# Nanobody design against a Flavobacterium TonB C-terminal domain-containing protein

Target sequence: MKNIVLLSFLFLFQIGSAQEQTSIPVEDVFEVDAVDYPPSFPGGIDNFYMFFDTNFKKPNVPQLLGKIFVSFIVEVDGSISDIKTLKDVGFGSGLEAERVMQLSPKWNAGTKNGKRVRVLYTIPIPIQTK

Starting nanobody, numbered sequentially along the chain: QVQLVESGGRLVQTGGSLRLSCAASGDISNIYLMGWFRQAPGKEREFVAAISWDDGNPYYADSVAGRFTISRDNAKNTVALQMNSLKPEDTAIYYCAAFTARDGGGLRNYWGQGTQVTVSS

Structure prediction before any mutation:
Amino acid sequence: MKNIVLLSFLFLFQIGSAQEQTSIPVEDVFEVDAVDYPPSFPGGIDNFYMFFDTNFKKPNVPQLLGKIFVSFIVEVDGSISDIKTLKDVGFGSGLEAERVMQLSPKWNAGTKNGKRVRVLYTIPIPIQTK
Amino acid sequence: QVQLVESGGRLVQTGGSLRLSCAASGDISNIYLMGWFRQAPGKEREFVAAISWDDGNPYYADSVAGRFTISRDNAKNTVALQMNSLKPEDTAIYYCAAFTARDGGGLRNYWGQGTQVTVSS
């Protein structure tokens, strides 16, 4: 509830002039530690990295070493939305990582109190070229 | 647990400069990335800048590239955001963020309380 509460206080909640939740399009997005069961790639994180490695076109640049950081929302249906690069390794690697994330199969959605919820997920992706 | 404390937000005029600071404390040994996000009234939180803990290289949103500089002070576990050539569209609450390792993959996110930056015409 930590970062979700912050979003709610900024958009949906004013003390003293309380603003009621709308019934649609603005749903809370939970941080990964605020849910009971975090979202997961089918078969687990190793399968995610295999999926990513299979689809990612590495830059044609020797001796590149670093991490791409990508954030996205895992939706209640397991689809991926709001894909953003928080850091890349240059050479268009962030845009390529976003393209690969759009190819993702559906994830298992996160759950809180027995219900599927939207979760903000950030993942580091090691990149190395020779 | 990581605690983040922002400072430096205030009112400035268009074209002005401002420096934000964020101090990290607590269990900070496994930070991968620190950065800044911002949220303007009625808008969703958006990425501003980040700096990687392993290589020290920064990354910027297109809207701030060339105007903002993120830096890290290793001795004090502090990140700073130097904001130059400020525009009214930079008006927002600025949040410090830290991303730490977690078991099972992915990163754990921590947020500061936010610091208000207001850029007047």

All structures and changes in binding described here are computed, not measured.

## CDR2 and CDR3 along the target's strands

Trial 1 makes Y59→W/G105→D in the starting nanobody. Y59, in CDR2, lies against target T85, L86, K87 and D88, while G105, in CDR3, hydrogen-bonds through its backbone to target Y121. Predicted affinity decreases sharply. The variant has no reliable pose, so the added bulk and the added charge cannot be judged separately.

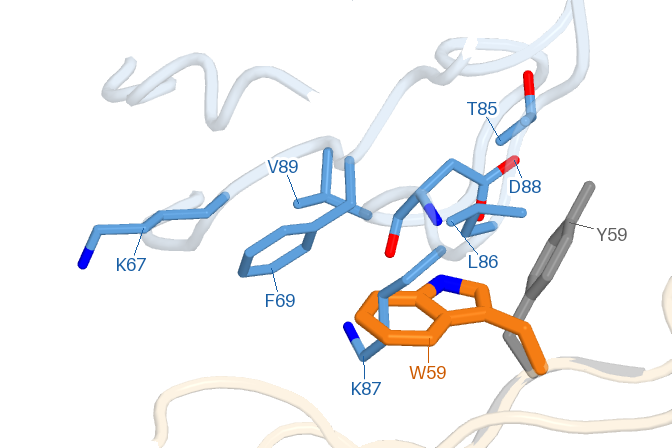
Y59→W, overlaid on the earlier pose near target T85 to D88, with the old side chain gray, the new one orange and target residues blue. Only one of the repeated predictions is pictured each time, with dashes for its possible hydrogen bonds; some don't hold up in repeat predictions, and the text doesn't count them.

Trial 2 tests R102→D, reversing the charge of a CDR3 residue that rests on target V32. It underperforms the incumbent, still the starting design, by a wide margin in silico. No dependable pose emerges. Aspartate may be too short to reach V32, and may be repelled by the adjacent target D33.

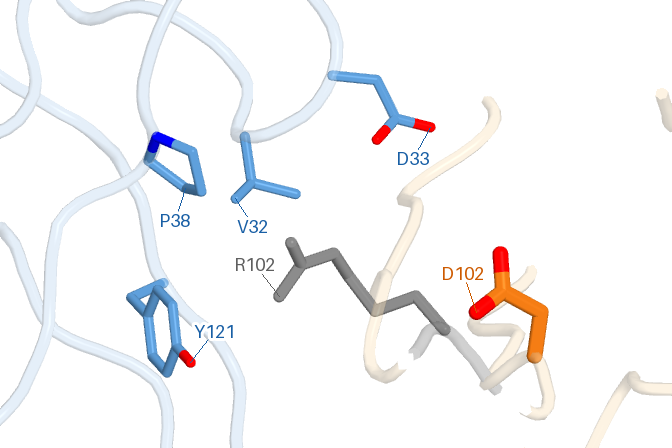
R102→D, overlaid on the earlier pose beside target V32 and D33.

Trial 3 pairs F99→Y/G106→A in CDR3. F99 contacts target L86 and T122, and G106 grazes the target strand from Y121 to P124. A large decrease in predicted affinity follows, and the binding mode becomes uncertain. Burying a hydroxyl near L86 could be costly, but neither replacement is isolated.

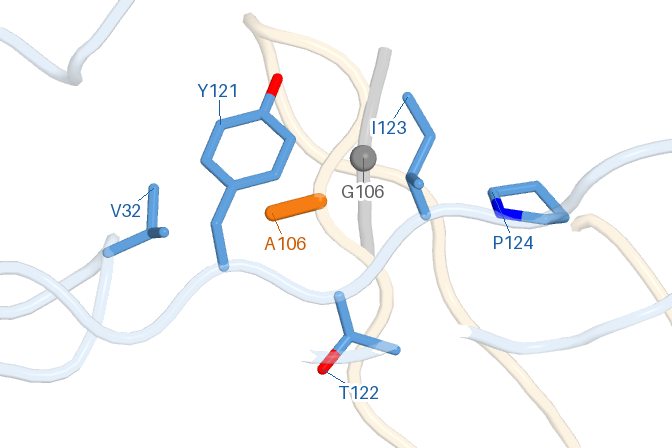
G106→A beside target V32 and Y121 to P124.

Trial 4 makes G105→S alone, at the backbone hydrogen bond to target Y121. The variant underperforms heavily in silico and cannot be placed with confidence. Since serine adds little bulk, its polarity or an altered loop conformation seems a likelier cause than crowding.

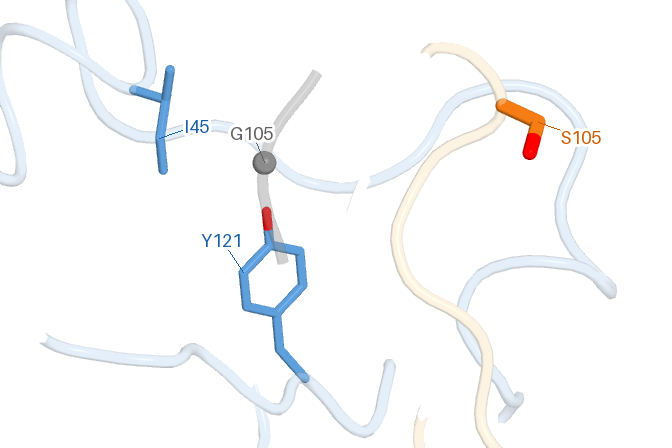
G105→S, overlaid on the earlier pose near target I45 and Y121.

Trial 5 puts an aromatic ring at the same Y121-bonded position with G105→Y. Predicted affinity decreases steeply, again without a trustworthy pose. With both a small and a large side chain faring badly, this part of the loop may be sensitive to backbone shape.

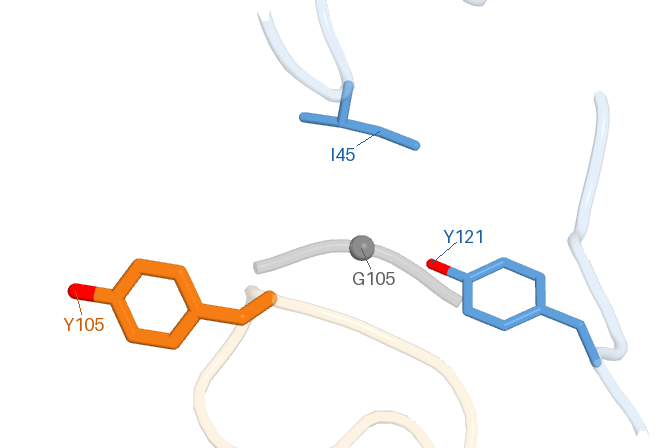
G105→Y, overlaid on the earlier pose near target I45 and Y121.

Trial 6 combines L33→T/Y59→Q/F99→I. All three original residues touch target L86, and L33, in CDR1, also reaches target F69 and K87. In silico, the combination greatly underperforms. No pose is well defined, plausibly because the nonpolar cover over L86 is thinned from several sides at once.

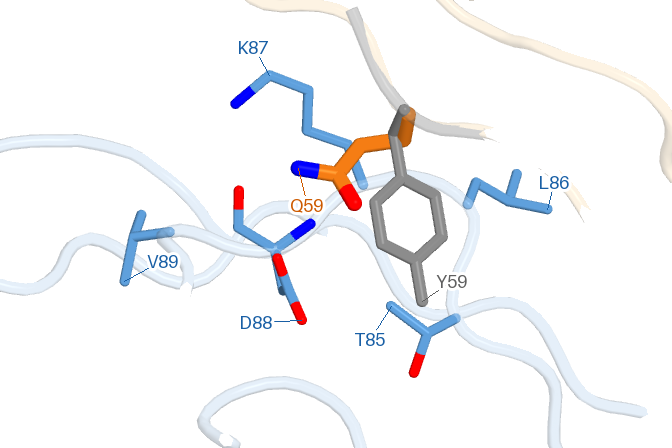
Y59→Q, overlaid on the earlier pose along target T85 to V89.

Trial 7 introduces S52→Q/R102→T. S52, in CDR2, sits against target K87, and R102 against target V32. The decrease in predicted affinity is large, and the pose is unresolved. Losing the long arginine would fit trial 2, although glutamine might also crowd K87.

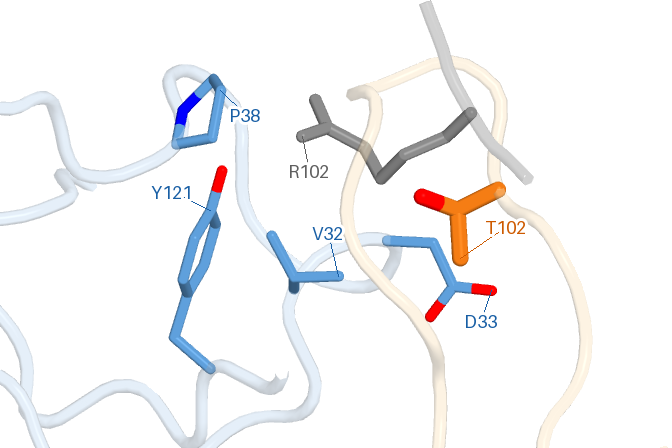
R102→T near target V32 and D33.

Trial 8 enlarges three CDR3 residues with G104→W/G105→V/L107→F. G104 skims target I45 and Y121, and G105 bonds to Y121. L107 lies on target F69, T122 and P124, sharing a backbone hydrogen bond with T122. This variant falls far short of the incumbent, underperforming in silico with no credible pose. So much new bulk may keep the loop from settling along the strand.

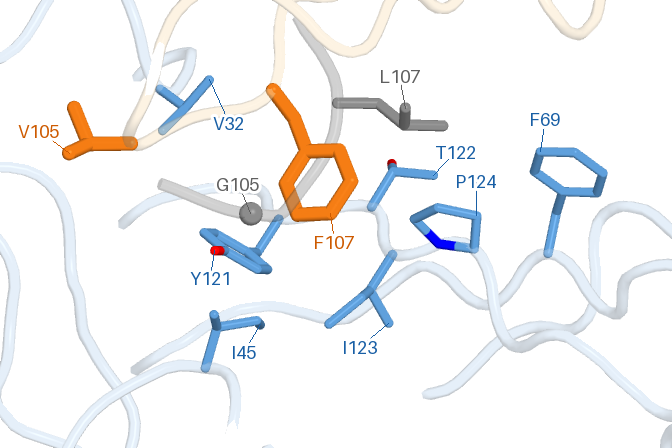
L107→F and G105→V, overlaid on the earlier pose near target I45, F69 and Y121 to P124.

## CDR3 near target E31 and I45

Trial 9 makes N109→I, replacing a CDR3 residue that hydrogen-bonds to target E31. Predicted affinity increases, and this design becomes the incumbent. I109 only brushes target E31, L120 and T122, but the pose shifts and binder G106 gains a backbone hydrogen bond to target Y121. The benefit may therefore come from how the loop sits, more than from the isoleucine's own contacts.

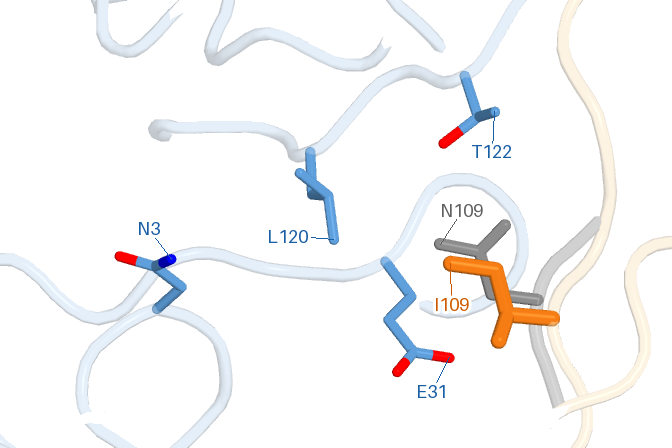
N109→I near target E31, L120 and T122.

Trial 10 adds S52→A/G105→P, at the contacts with target K87 and Y121 respectively. The pair outperforms the incumbent in silico, and both are carried forward. A52 still touches K87, while P105 keeps the backbone bond to Y121 and gains contact with target I45. Binder G106 loses its bond to Y121, and binder L107 its packing against target T122. Proline may hold the loop in a useful shape that the earlier replacements at 105 could not, but the background has changed and A52 may share the credit.

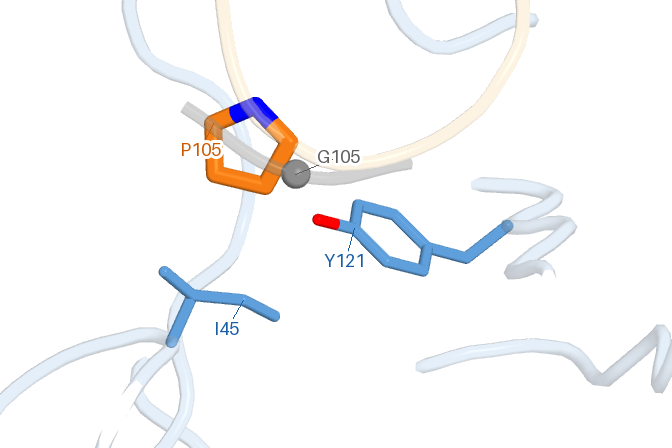
G105→P beside target I45 and Y121.

## The target's lysines and the Y121 patch

Trial 11 makes D54→Y/D55→S/L107→I. The two CDR2 aspartates form salt bridges with target K67 and K87 respectively, while L107 touches target F69 and P124 and bonds to the T122 backbone. Predicted affinity decreases drastically, leaving no convincing pose. Removing both acids from a lysine-bearing surface is a plausible cause, though isoleucine's branching could also disturb the backbone pairing.

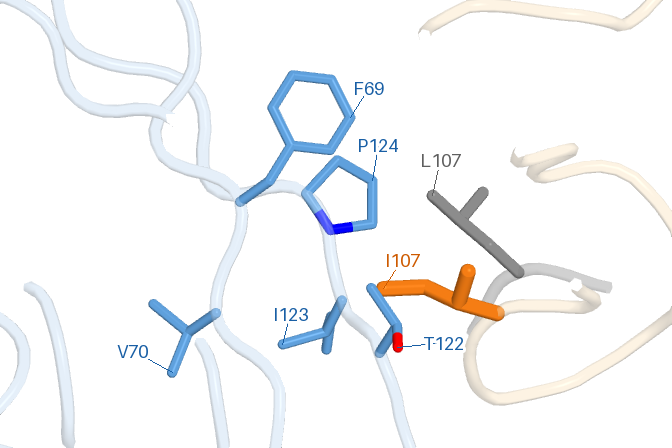
L107→I, overlaid on the earlier pose near target F69 and T122 to P124.

Trial 12 combines I28→T/Y32→E/G106→A. In CDR1, I28 has no lasting target contact, whereas Y32 lies against target K67, F69 and P124. G106 lightly touches target Y121 and T122. The result is an increase in predicted affinity, and all three replacements enter the incumbent.

T28 stays clear of the target. E32 keeps contact with F69 and forms a salt bridge with K67, as binder D54 loses its own. A106 settles against target V32 and Y121, while binder P105 loses its hydrogen bond to Y121. Charge pairing and the new methyl contact could both help. The presence of G106→A here also suggests that F99→Y, or the earlier background, accounts for trial 3.

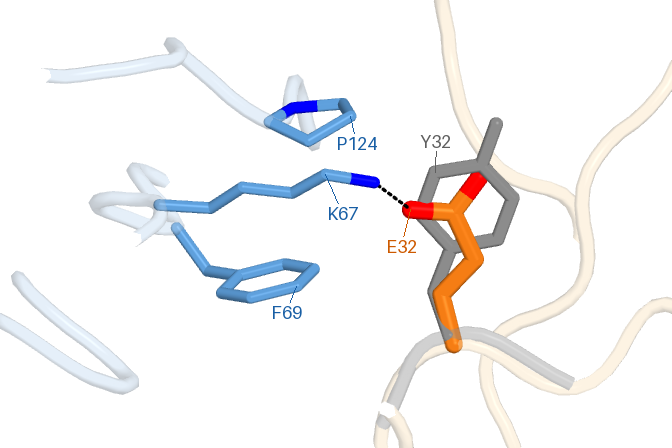
Y32→E beside target K67, F69 and P124.

Trial 13 tries A106→V, enlarging the side chain that meets target V32 and Y121. It underperforms the incumbent in silico. Valine keeps those contacts and adds target I123, and binder P105 reaches target Y49, but binder R108 stops packing against target D33. The branched side chain may nudge the loop out of its best fit.

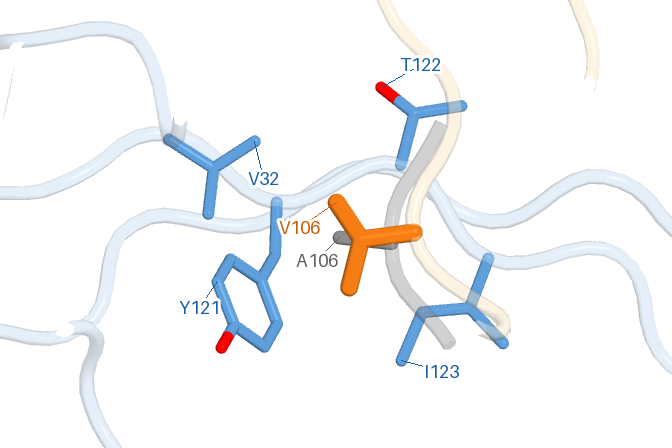
A106→V among target V32, Y121 and I123.

Trial 14 makes P105→I, where proline rests on target I45. Predicted affinity decreases, even though isoleucine touches target Y49, Y121 and I123 as well as I45. The contacts do not explain the loss, but it fits the idea that proline's value lies in restraining the backbone.

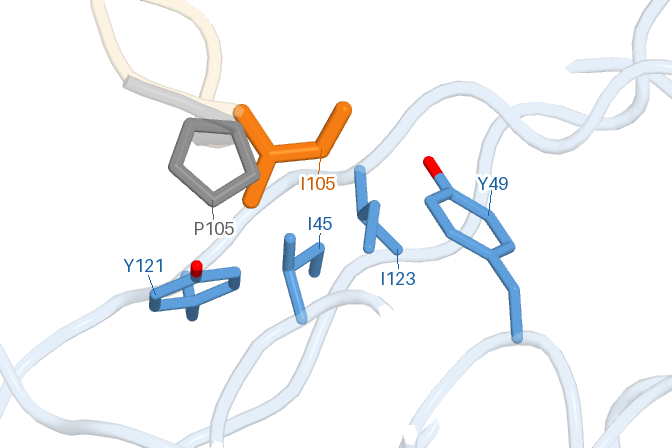
P105→I among target I45, Y49, Y121 and I123.

Trial 15 tests D55→N, neutralizing the salt-bridge partner of target K87. The amide underperforms the acid in silico. N55 makes no persistent target contact, and binder A52 also comes away from K87. Because the two side chains are similar in size, charge is probably what holds this edge of CDR2 in place.

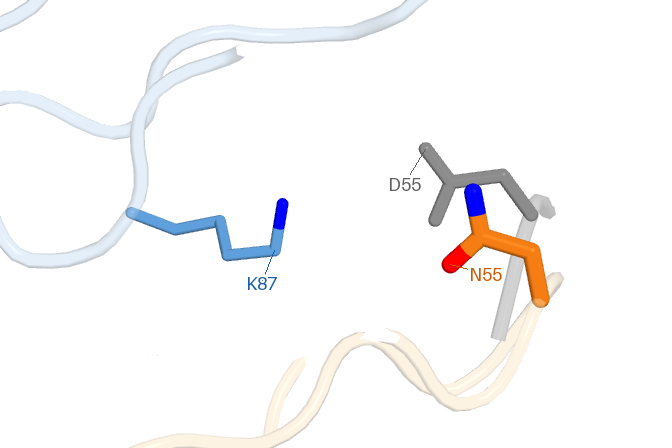
D55→N beside target K87.

Trial 16 brings together E32→Q/F99→V/R108→K. E32 pairs with target K67 and touches target F69, F99 lies on target L86 and T122, and R108, in CDR3, forms a salt bridge with target D33. Predicted affinity decreases greatly.

Q32 keeps F69 but loses the salt bridge, V99 hardly reaches its neighbours, and K108 preserves the pairing with D33. Elsewhere, binder L33 loses target L86, binder D55 its bridge to target K87, and framework W111 its hydrogen bond to target E31. The lost charge and the lost ring are likelier causes than the lysine, though none is tested alone.

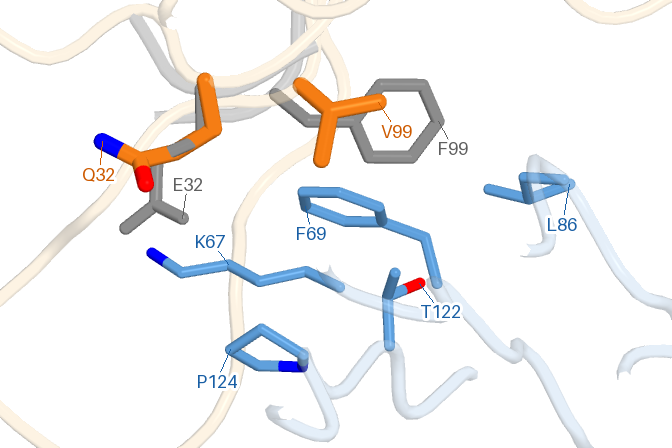
E32→Q and F99→V near target K67, F69, L86 and T122.

## Around target L86

Trial 17 makes L33→V/Y59→V. L33 contacts target F69, L86 and K87, and Y59 spans target T85 to D88. The shorter pair underperforms in silico. V33 retains only F69, V59 only L86, and the pose shifts.

New salt bridges join binder E44 to target R118 and binder D54 to target K87, and binder A50 meets L86. However, binder E32 and D55 lose their bridges, and binder R102 leaves target V32. The longer side chains probably help set the nanobody's orientation.

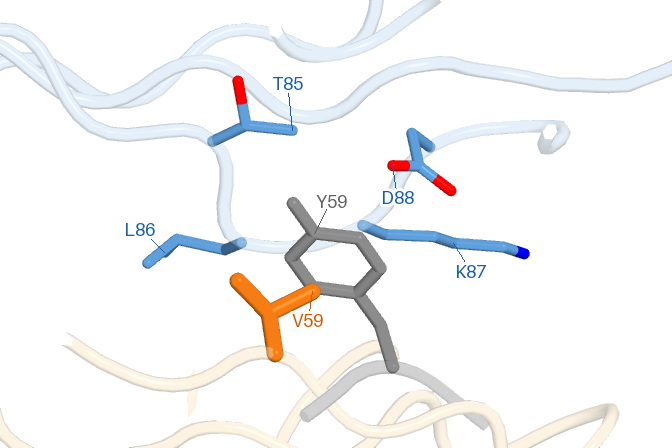
Y59→V along target T85 to D88.

Trial 18 introduces L33→Y/Y59→F/I109→T. L33 and Y59 flank target L86 and K87, while I109 just reaches target E31, L120 and T122. Predicted affinity decreases severely, and no pose can be trusted. Tyrosine could crowd position 33 and threonine could undo the effect of I109, but the three replacements cannot be disentangled.

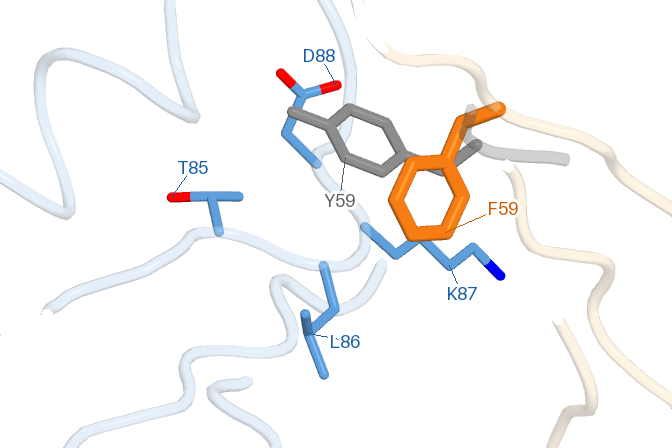
Y59→F, overlaid on the earlier pose along target T85 to D88.

## What this target asks of a binder

The best design is the incumbent from trial 12, carrying I28→T/Y32→E/S52→A/G105→P/G106→A/N109→I. It far outperforms the starting nanobody in silico, with a confidently predicted interface.

Its sequence: QVQLVESGGRLVQTGGSLRLSCAASGDTSNIELMGWFRQAPGKEREFVAAIAWDDGNPYYADSVAGRFTISRDNAKNTVALQMNSLKPEDTAIYYCAAFTARDGPALRIYWGQGTQVTVSS

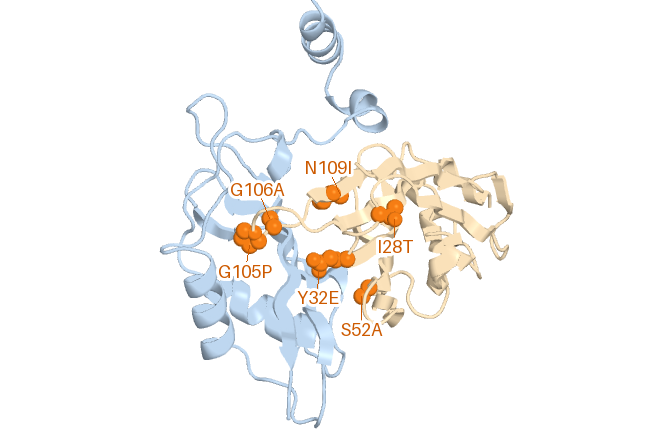
The whole final complex, with the target pale blue, the binder pale orange and side chains that differ from the start as orange spheres.

The predictions favor a hydrophobic center over target F69 and L86, supplied by binder L33, Y59 and F99 with framework F37 and F47. Beside it, binder L107 covers target F69, T122 and P124 and pairs with the T122 backbone. Every variant altering L33, Y59, F99 or L107 fares worse, though always with several replacements at once.

Around that center, they favor complementary charge: acids at binder 32 and 55 for target K67 and K87, and long basic side chains at binder 102 and 108, both of which pair with target D33 in the best design. Single replacements support keeping D55 and R102. Binder W111 adds a hydrogen bond to target E31.

In CDR3, the models prefer proline at 105 against target I45, alanine at 106 against target V32 and Y121, and isoleucine at 109. The separate contributions of T28 and A52 remain unknown. The predictions argue against neutralizing the charged anchors, thinning the cover over L86, or enlarging positions 105 and 106 beyond proline and alanine, where touching more of the target comes with lower predicted affinity.